Let's begin with a nanobody and its target, a DUF3806 domain-containing protein from Sphingomonas.

Target: MTIGGLMDSLDIQAQADEFVAYHQDVADVALDYSAASIAHVDALLATLHQQRTDPADVGDLVVGVASYVGEVIRRTLGGVWIDNGDAAASGSIFNPGMRVGSASIRPVDQVCKCIRNGAEDSLSAWYAALAQGAGERAEPSA

Starting nanobody: DVQLVESGGGLVQPGGSLRLSCAASESIASILMLAWYRQGPGEQRELVAVIVGDRRTAYADSVKGRFTISRDNAKNMVYLLMSNLRPEDTAVYYCNRLNRGPWGQGTQVTVSS

In silico complex, binder last:
Amino acid sequence: MTIGGLMDSLDIQAQADEFVAYHQDVADVALDYSAASIAHVDALLATLHQQRTDPADVGDLVVGVASYVGEVIRRTLGGVWIDNGDAAASGSIFNPGMRVGSASIRPVDQVCKCIRNGAEDSLSAWYAALAQGAGERAEPSA
Amino acid sequence: DVQLVESGGGLVQPGGSLRLSCAASESIASILMLAWYRQGPGEQRELVAVIVGDRRTAYADSVKGRFTISRDNAKNMVYLLMSNLRPEDTAVYYCNRLNRGPWGQGTQVTVSS
């Protein structure tokens, strides 16, 4: 079930922009949608992991990070947001999917895993694996 | 943990208006996304409106143009202004951070002729 266009892919781009605006003043950090910028959000998630944060207590932040990193993936690897309405997995949880090459991913799920498990599920490592599967379209100059 | 308490529900006639309030136990200024949900009888809870940061809003198609979400960070309040209410808007309304549980008691809105 989709939430009637409420959180569609166009909304996701706007949510990523709001996440950038919210965080641009905090750490003097360039959240410029580059692949390299993922390290900055990894640092945020590592802090939440060290604090033993339950991802369910920061769902809005999870969506913000997921929207941002999903936009990095879309812009650098040619991914496509697929709002297939798989919110049915939780009914009240916004969790849009993406297709990247032959892979189907859910950035919200990956952000939650990173918060729970830490560096072993870092977003940087995840991005690198996706980039290998996507091939040359992920060139840094893009 | 931020506690969020809904109020302002009641019985209204079709076409009427109502403003729901949500009072937070601590500052909401750092909360990126706040939302209103509703759950009708026998239905799943559905997302109705979201406010992202201080000014960006999004709405379910069923309420777009009739409902307005807003926040007042100085008062630690979230609001839902509902106008042109219809019987299908009858539900318990909940306020929360986006994608967060657990839920409060909610506030009942009943639209009945």

Numbering runs sequentially along each chain. The binder sits against a largely helical, acidic surface. Its CDR1 touches the target's Phe19, Tyr22 and Asp60, CDR2 rests on Ala14 and Glu18, and CDR3 reaches Asp57, Asp60 and the loop around Phe94. All structures and effects on binding here are computed rather than measured.

## Step 1: A29S, I31V, L32F, R56L

The binder's Ala29 and Ile31 graze target Tyr22, Leu32 rests on Phe19 and Tyr22, and Arg56 lies against Ala14 and Glu18. With A29S, I31V, L32F and R56L, the binder is predicted to grip better, so this becomes the parent sequence, which later mutations build on.

Phe32 adds contacts with target Glu18, His23 and Gly64, while Leu56 covers Leu10, Ala14 and Gln15. Broader nonpolar packing probably helps, though no mutation can take sole credit.

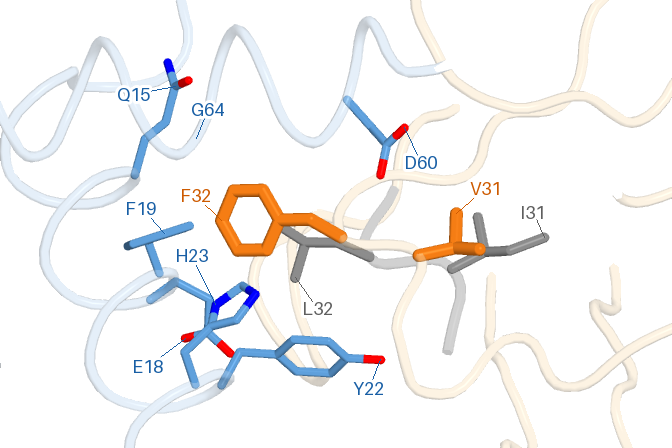
L32F and I31V near target Phe19, Tyr22 and Asp60, with old side chains gray, new ones orange and target residues blue. These views use one predicted model apiece and draw its polar contacts as dashes; the description keeps to bonds found in a majority of the models.

## Step 2: G53Y, T57L

In CDR2, Gly53 skims target Glu18 and Tyr22, and Thr57 brushes Leu10. The G53Y, T57L variant is predicted to bind far less avidly than the parent. No reliable pose emerges; perhaps the glycine's position has no room for a ring.

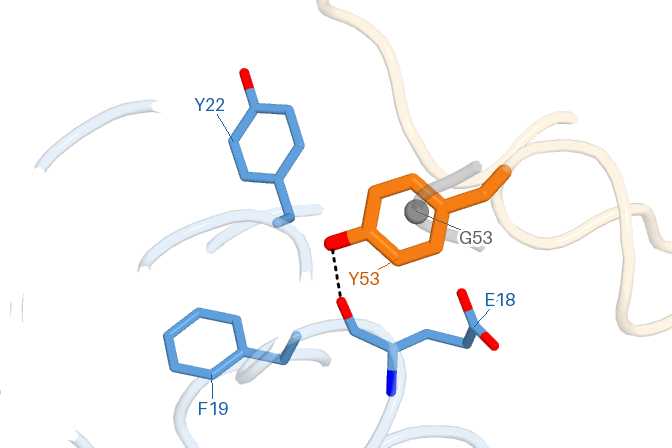
G53Y beside target Glu18, Phe19 and Tyr22.

## Step 3: S29V, M33D

The binder's Ser29 makes a backbone hydrogen bond to target Tyr22, and Met33 lies against Asp60 and Val63. With S29V and M33D, predicted recognition is much poorer than the parent's. The placement is uncertain, but a carboxylate beside target Asp60 could well be repelled.

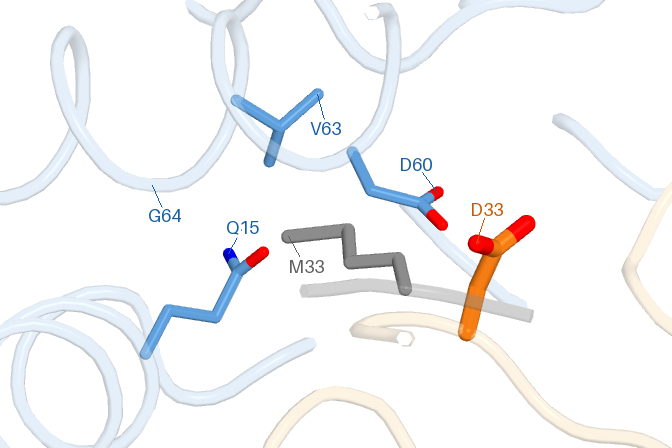
M33D with target Asp60 and Val63.

## Step 4: R55S, L98Y

The binder's Arg55 forms a salt bridge with target Glu18, and Leu98 touches Phe94. One would expect the R55S, L98Y variant to bind more tightly than the parent, and we keep both mutations.

Ser55 hydrogen-bonds to Glu18. Tyr98 meets target Ile3, Met7, Gly59 and Asp60 and hydrogen-bonds to the backbone of Ser92 and Phe94. A ring with a polar tip seems suited to this spot, though the serine may contribute.

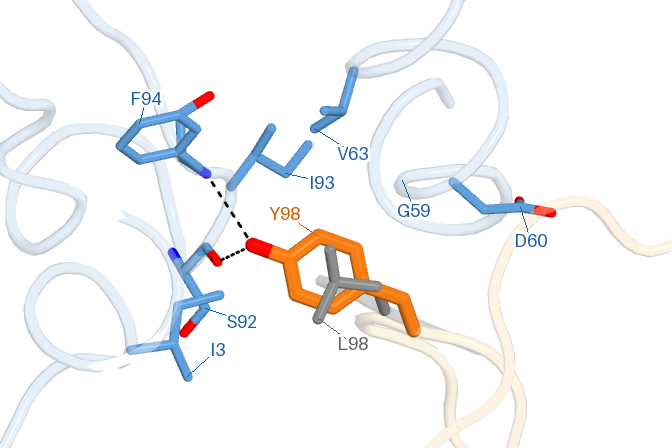
L98Y among target Gly59, Asp60, Ser92 and Phe94.

## Step 5: I28V, L56F

The binder's Ile28 grazes target Tyr22, while Leu56 spans Leu10, Ala14, Gln15 and Glu18. With I28V and L56F, the modelled grip is far worse. Val28 remains peripheral, but Phe56 exchanges Leu10 and Gln15 for Asp11, suggesting that a flat ring fits less well than leucine.

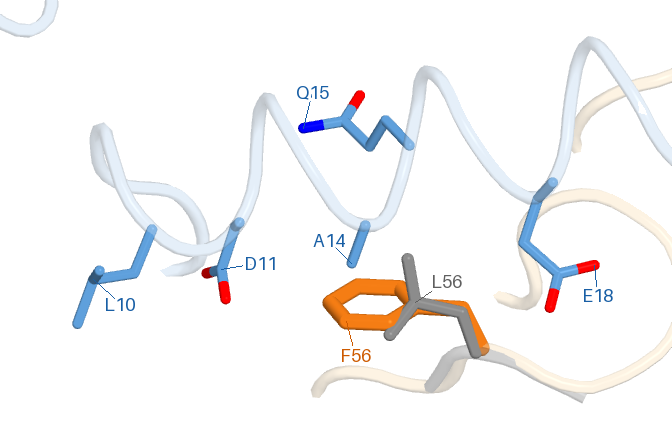
L56F near target Leu10, Asp11, Ala14 and Glu18.

## Step 6: I28F, S29D

Binder residues Ile28 and Ser29 both border target Tyr22, the serine through a backbone hydrogen bond. The I28F, S29D variant is predicted to bind less avidly than the parent. Local contacts persist and don't explain the drop, although farther away the binder's Tyr98 and Arg100 each lose a hydrogen bond.

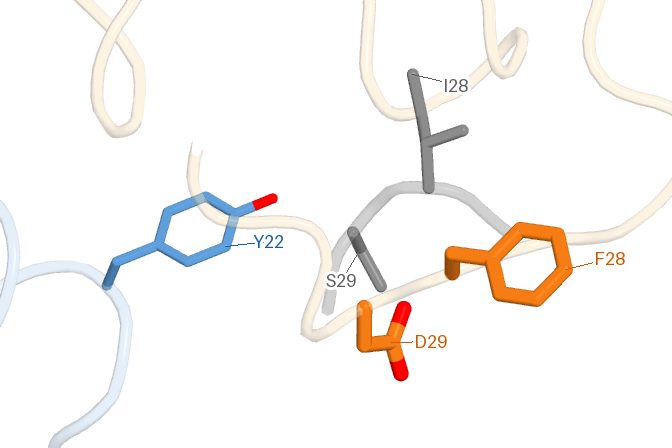
S29D and I28F beside target Tyr22.

## Step 7: S29A, S55D

The binder's Ser29 and Ser55 hydrogen-bond to target Tyr22 and Glu18, respectively. In the S29A, S55D variant, computed recognition is poorer than in the parent. Ala29 keeps the backbone bond, whereas Asp55 puts a negative charge near Glu18, making repulsion the likelier cause.

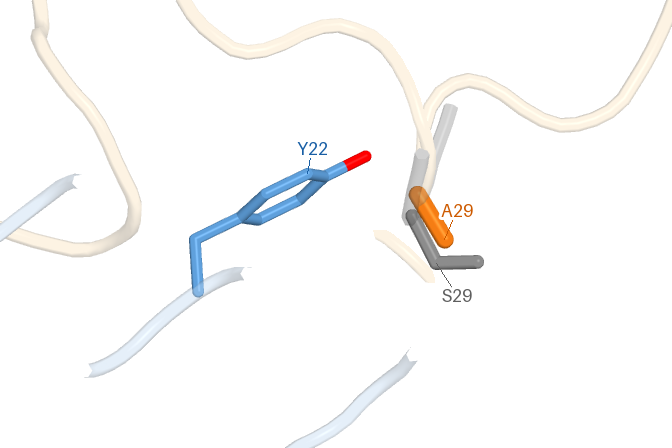
S29A next to target Tyr22.

## Step 8: G53Q, Y59L

The binder's Gly53 sits lightly by target Glu18 and Tyr22, and Tyr59 just reaches Leu6. One would expect G53Q with Y59L to bind far more weakly than the parent. There is no dependable pose. Crowding at position 53 would fit step 2, but neither replacement appears alone.

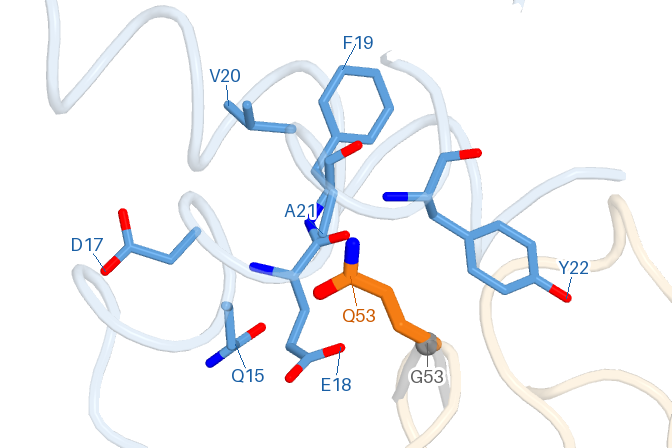
G53Q, overlaid on the parent's pose, near target Glu18, Phe19 and Tyr22.

## Step 9: L56E, N99K

The binder's Leu56 covers the patch from target Leu10 to Glu18, while Asn99 touches Ser92 and hydrogen-bonds to the Ala56 backbone. With L56E and N99K, the predicted grip is much worse. The complex cannot be placed with confidence. Glutamate may suit neither the nonpolar patch nor Glu18, and lysine may be too long.

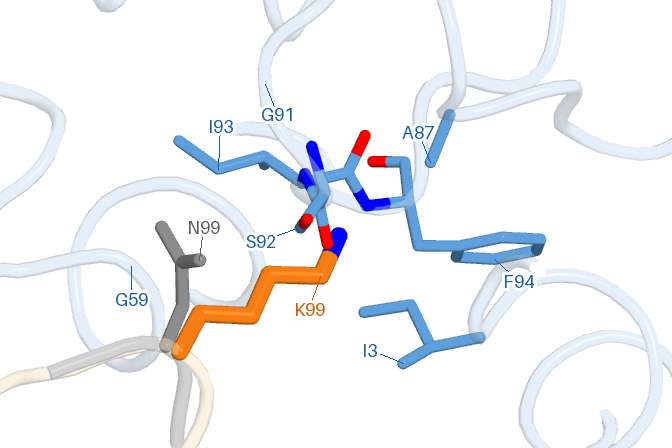
N99K, superimposed on the parent's pose, near target Gly59, Ser92 and Phe94.

## Step 10: D54K, N99A

The binder's Asp54 rests on target Tyr22 and makes a backbone hydrogen bond to Glu18; Asn99 lies by Ala56 and Ser92. The D54K, N99A variant is expected to bind far more avidly, and becomes the parent.

Lys54 keeps the backbone bond and gains a salt bridge with target Asp25. Ala99 settles against Asp57, and the binder's Tyr98 now pairs backbone to backbone with Gly59 and Asp60. Both the charge reversal and a closer CDR3 fit plausibly contribute.

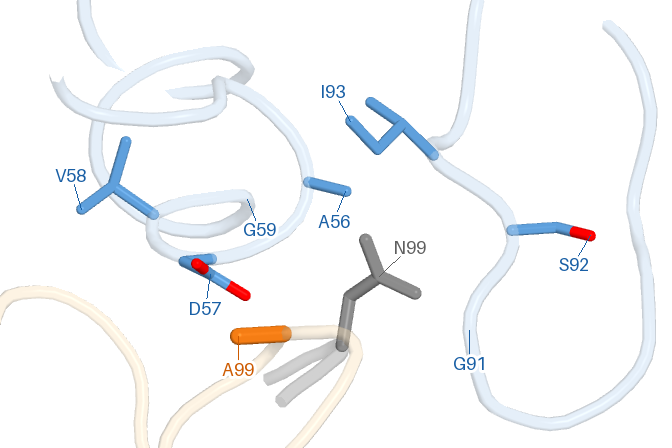
N99A with target Ala56, Asp57, Gly59 and Ser92.

## Step 11: V31F, V52I, A99R, R100G

The binder's Val31 and Val52 make only glancing contacts. Ala99 touches target Asp57, and Arg100 forms salt bridges with target Asp54 and Asp57. With V31F, V52I, A99R and R100G, modelled recognition is far poorer than the parent's.

Phe31 stays marginal, Ile52 meets Glu18, and Arg99 turns toward Gly59 and Ser92. Gly100 cannot make the salt bridges, probably a major cost.

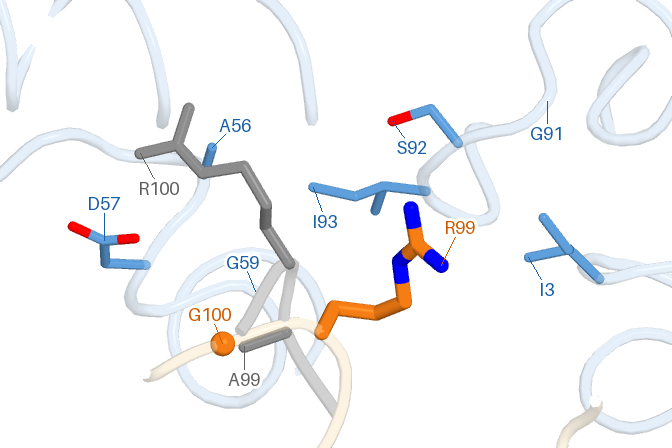
A99R and R100G near target Ala56, Asp57, Gly59 and Ser92.

## Step 12: F32P, S55R

The binder's Phe32 contacts target Glu18, Phe19, Tyr22, Asp60 and Gly64, while Ser55 now only brushes Glu18. One would expect the F32P, S55R variant to bind much more weakly than the parent.

Pro32 reaches just Asp60 and Leu61 and loses the backbone hydrogen bond to Asp60, while Arg55 makes no salt bridge. The missing ring and backbone bond probably dominate.

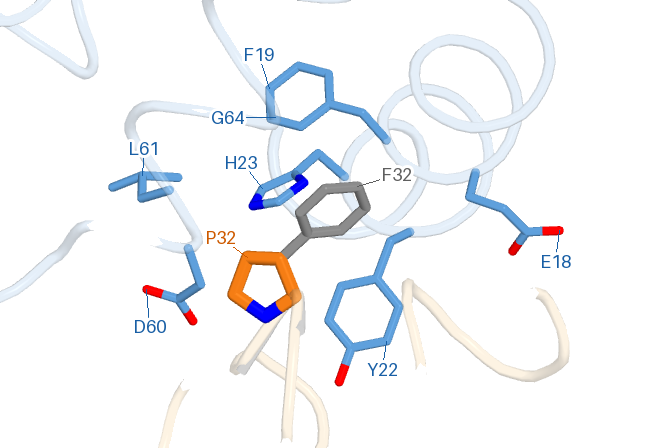
F32P among target Phe19, Tyr22, Asp60 and Leu61.

## Step 13: L56F, Y59K

In CDR2, Leu56 lies across target Leu10, Ala14, Gln15 and Glu18, and Tyr59 skims Leu6. With L56F and Y59K, the computed grip is far worse. Phe56 again gives up Leu10 and Gln15, Lys59 hardly engages, and the binder's Leu47 and Val50 leave Leu6. The nonpolar patch seems to loosen.

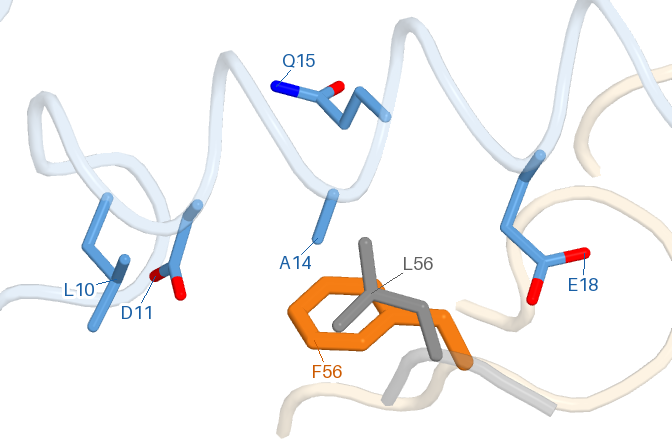
L56F with target Leu10, Asp11, Ala14 and Gln15.

## Step 14: M33K, Y98H

The binder's Met33 lies against target Met7, Asp60 and Val63, and Tyr98 links Gly59 and Asp60 to Ser92 and Phe94. The M33K, Y98H variant is predicted to bind far less avidly than the parent. No trustworthy pose results. Position 33 may dislike either charge, and histidine may lack tyrosine's reach.

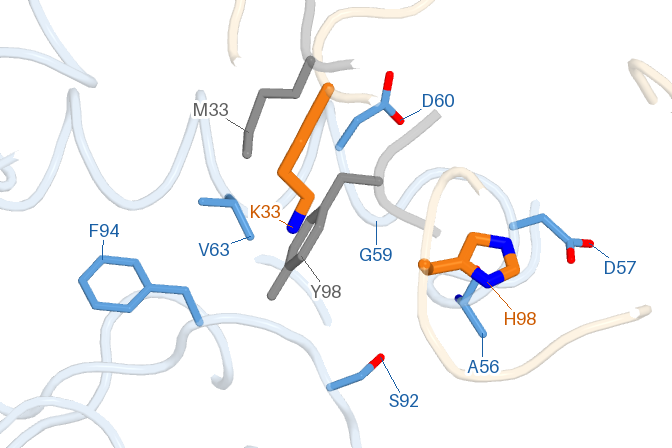
Y98H and M33K near target Asp60, Val63, Ser92 and Phe94.

## Step 15: L56K, Y59I

The binder's Leu56 occupies the patch around target Ala14, with Tyr59 at the edge of Leu6. In the L56K, Y59I variant, predicted recognition is much poorer than in the parent. Ile59 stays peripheral, and Lys56 retains only Glu18. Positive charge apparently cannot replace the lost packing.

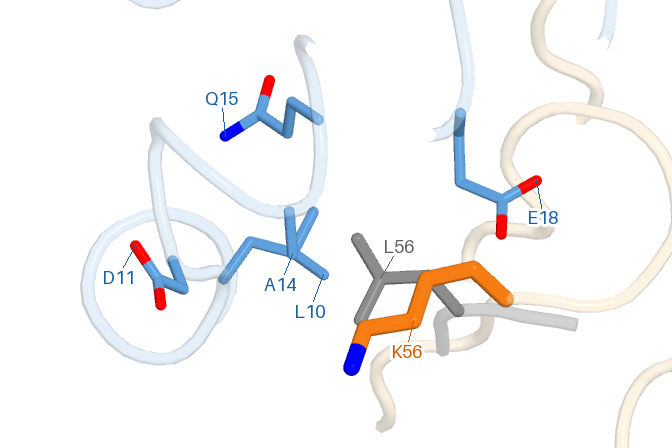
L56K near target Leu10, Ala14, Gln15 and Glu18.

## Step 16: V50L, R97K

The binder's Val50 rests on target Leu6, and Arg97 forms a salt bridge with Asp60. One would expect the V50L, R97K variant to bind more weakly than the parent. Leu50 adds contact with Met7, but Lys97 trades the salt bridge for a hydrogen bond to the Asp57 backbone, which may outweigh that gain.

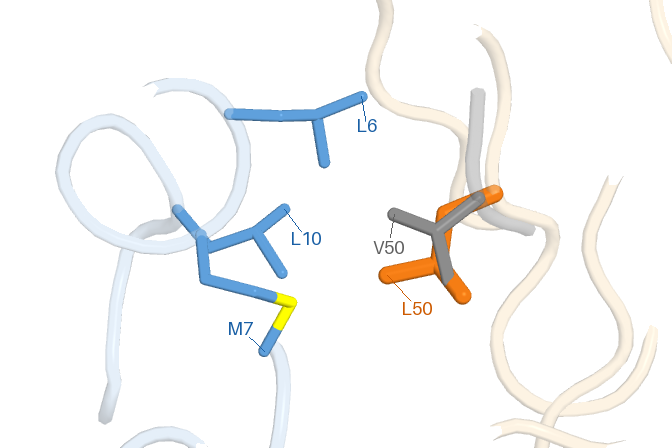
V50L beside target Leu6, Met7 and Leu10.

## What this target wants

The best design comes from step 10 and carries A29S, I31V, L32F, D54K, R55S, R56L, L98Y and N99A. It is predicted to bind far better than the start, with a confidently modelled interface.

Best design: DVQLVESGGGLVQPGGSLRLSCAASESISSVFMLAWYRQGPGEQRELVAVIVGKSLTAYADSVKGRFTISRDNAKNMVYLLMSNLRPEDTAVYYCNRYARGPWGQGTQVTVSS

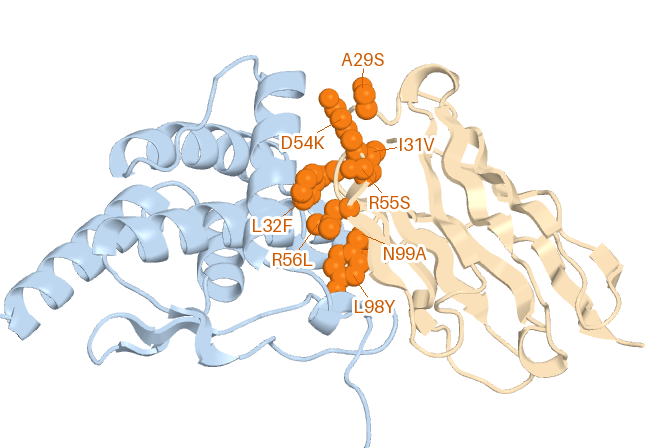
The final complex, target pale blue and binder pale orange, with side chains that differ from the start as orange spheres.

Because the mutations come in groups, individual preferences are inferences. The predictions favor a nonpolar core on the binder: Phe32 against target Phe19 and Tyr22, Met33 against Met7 and Val63, and Leu56 over Leu10 and Ala14. Tyr98 adds a ring that also hydrogen-bonds to the target's Ser92 and Phe94, with a small Ala99 alongside.

They also favor positive charge where it meets an acidic partner: binder Lys54 with target Asp25, Arg97 with Asp60, and Arg100 with Asp54 and Asp57. On the binder, they argue against charge at 33 or 56, a ring at 56, an acid at 55, proline at 32, long side chains at 99, and replacing Gly53 or Tyr59.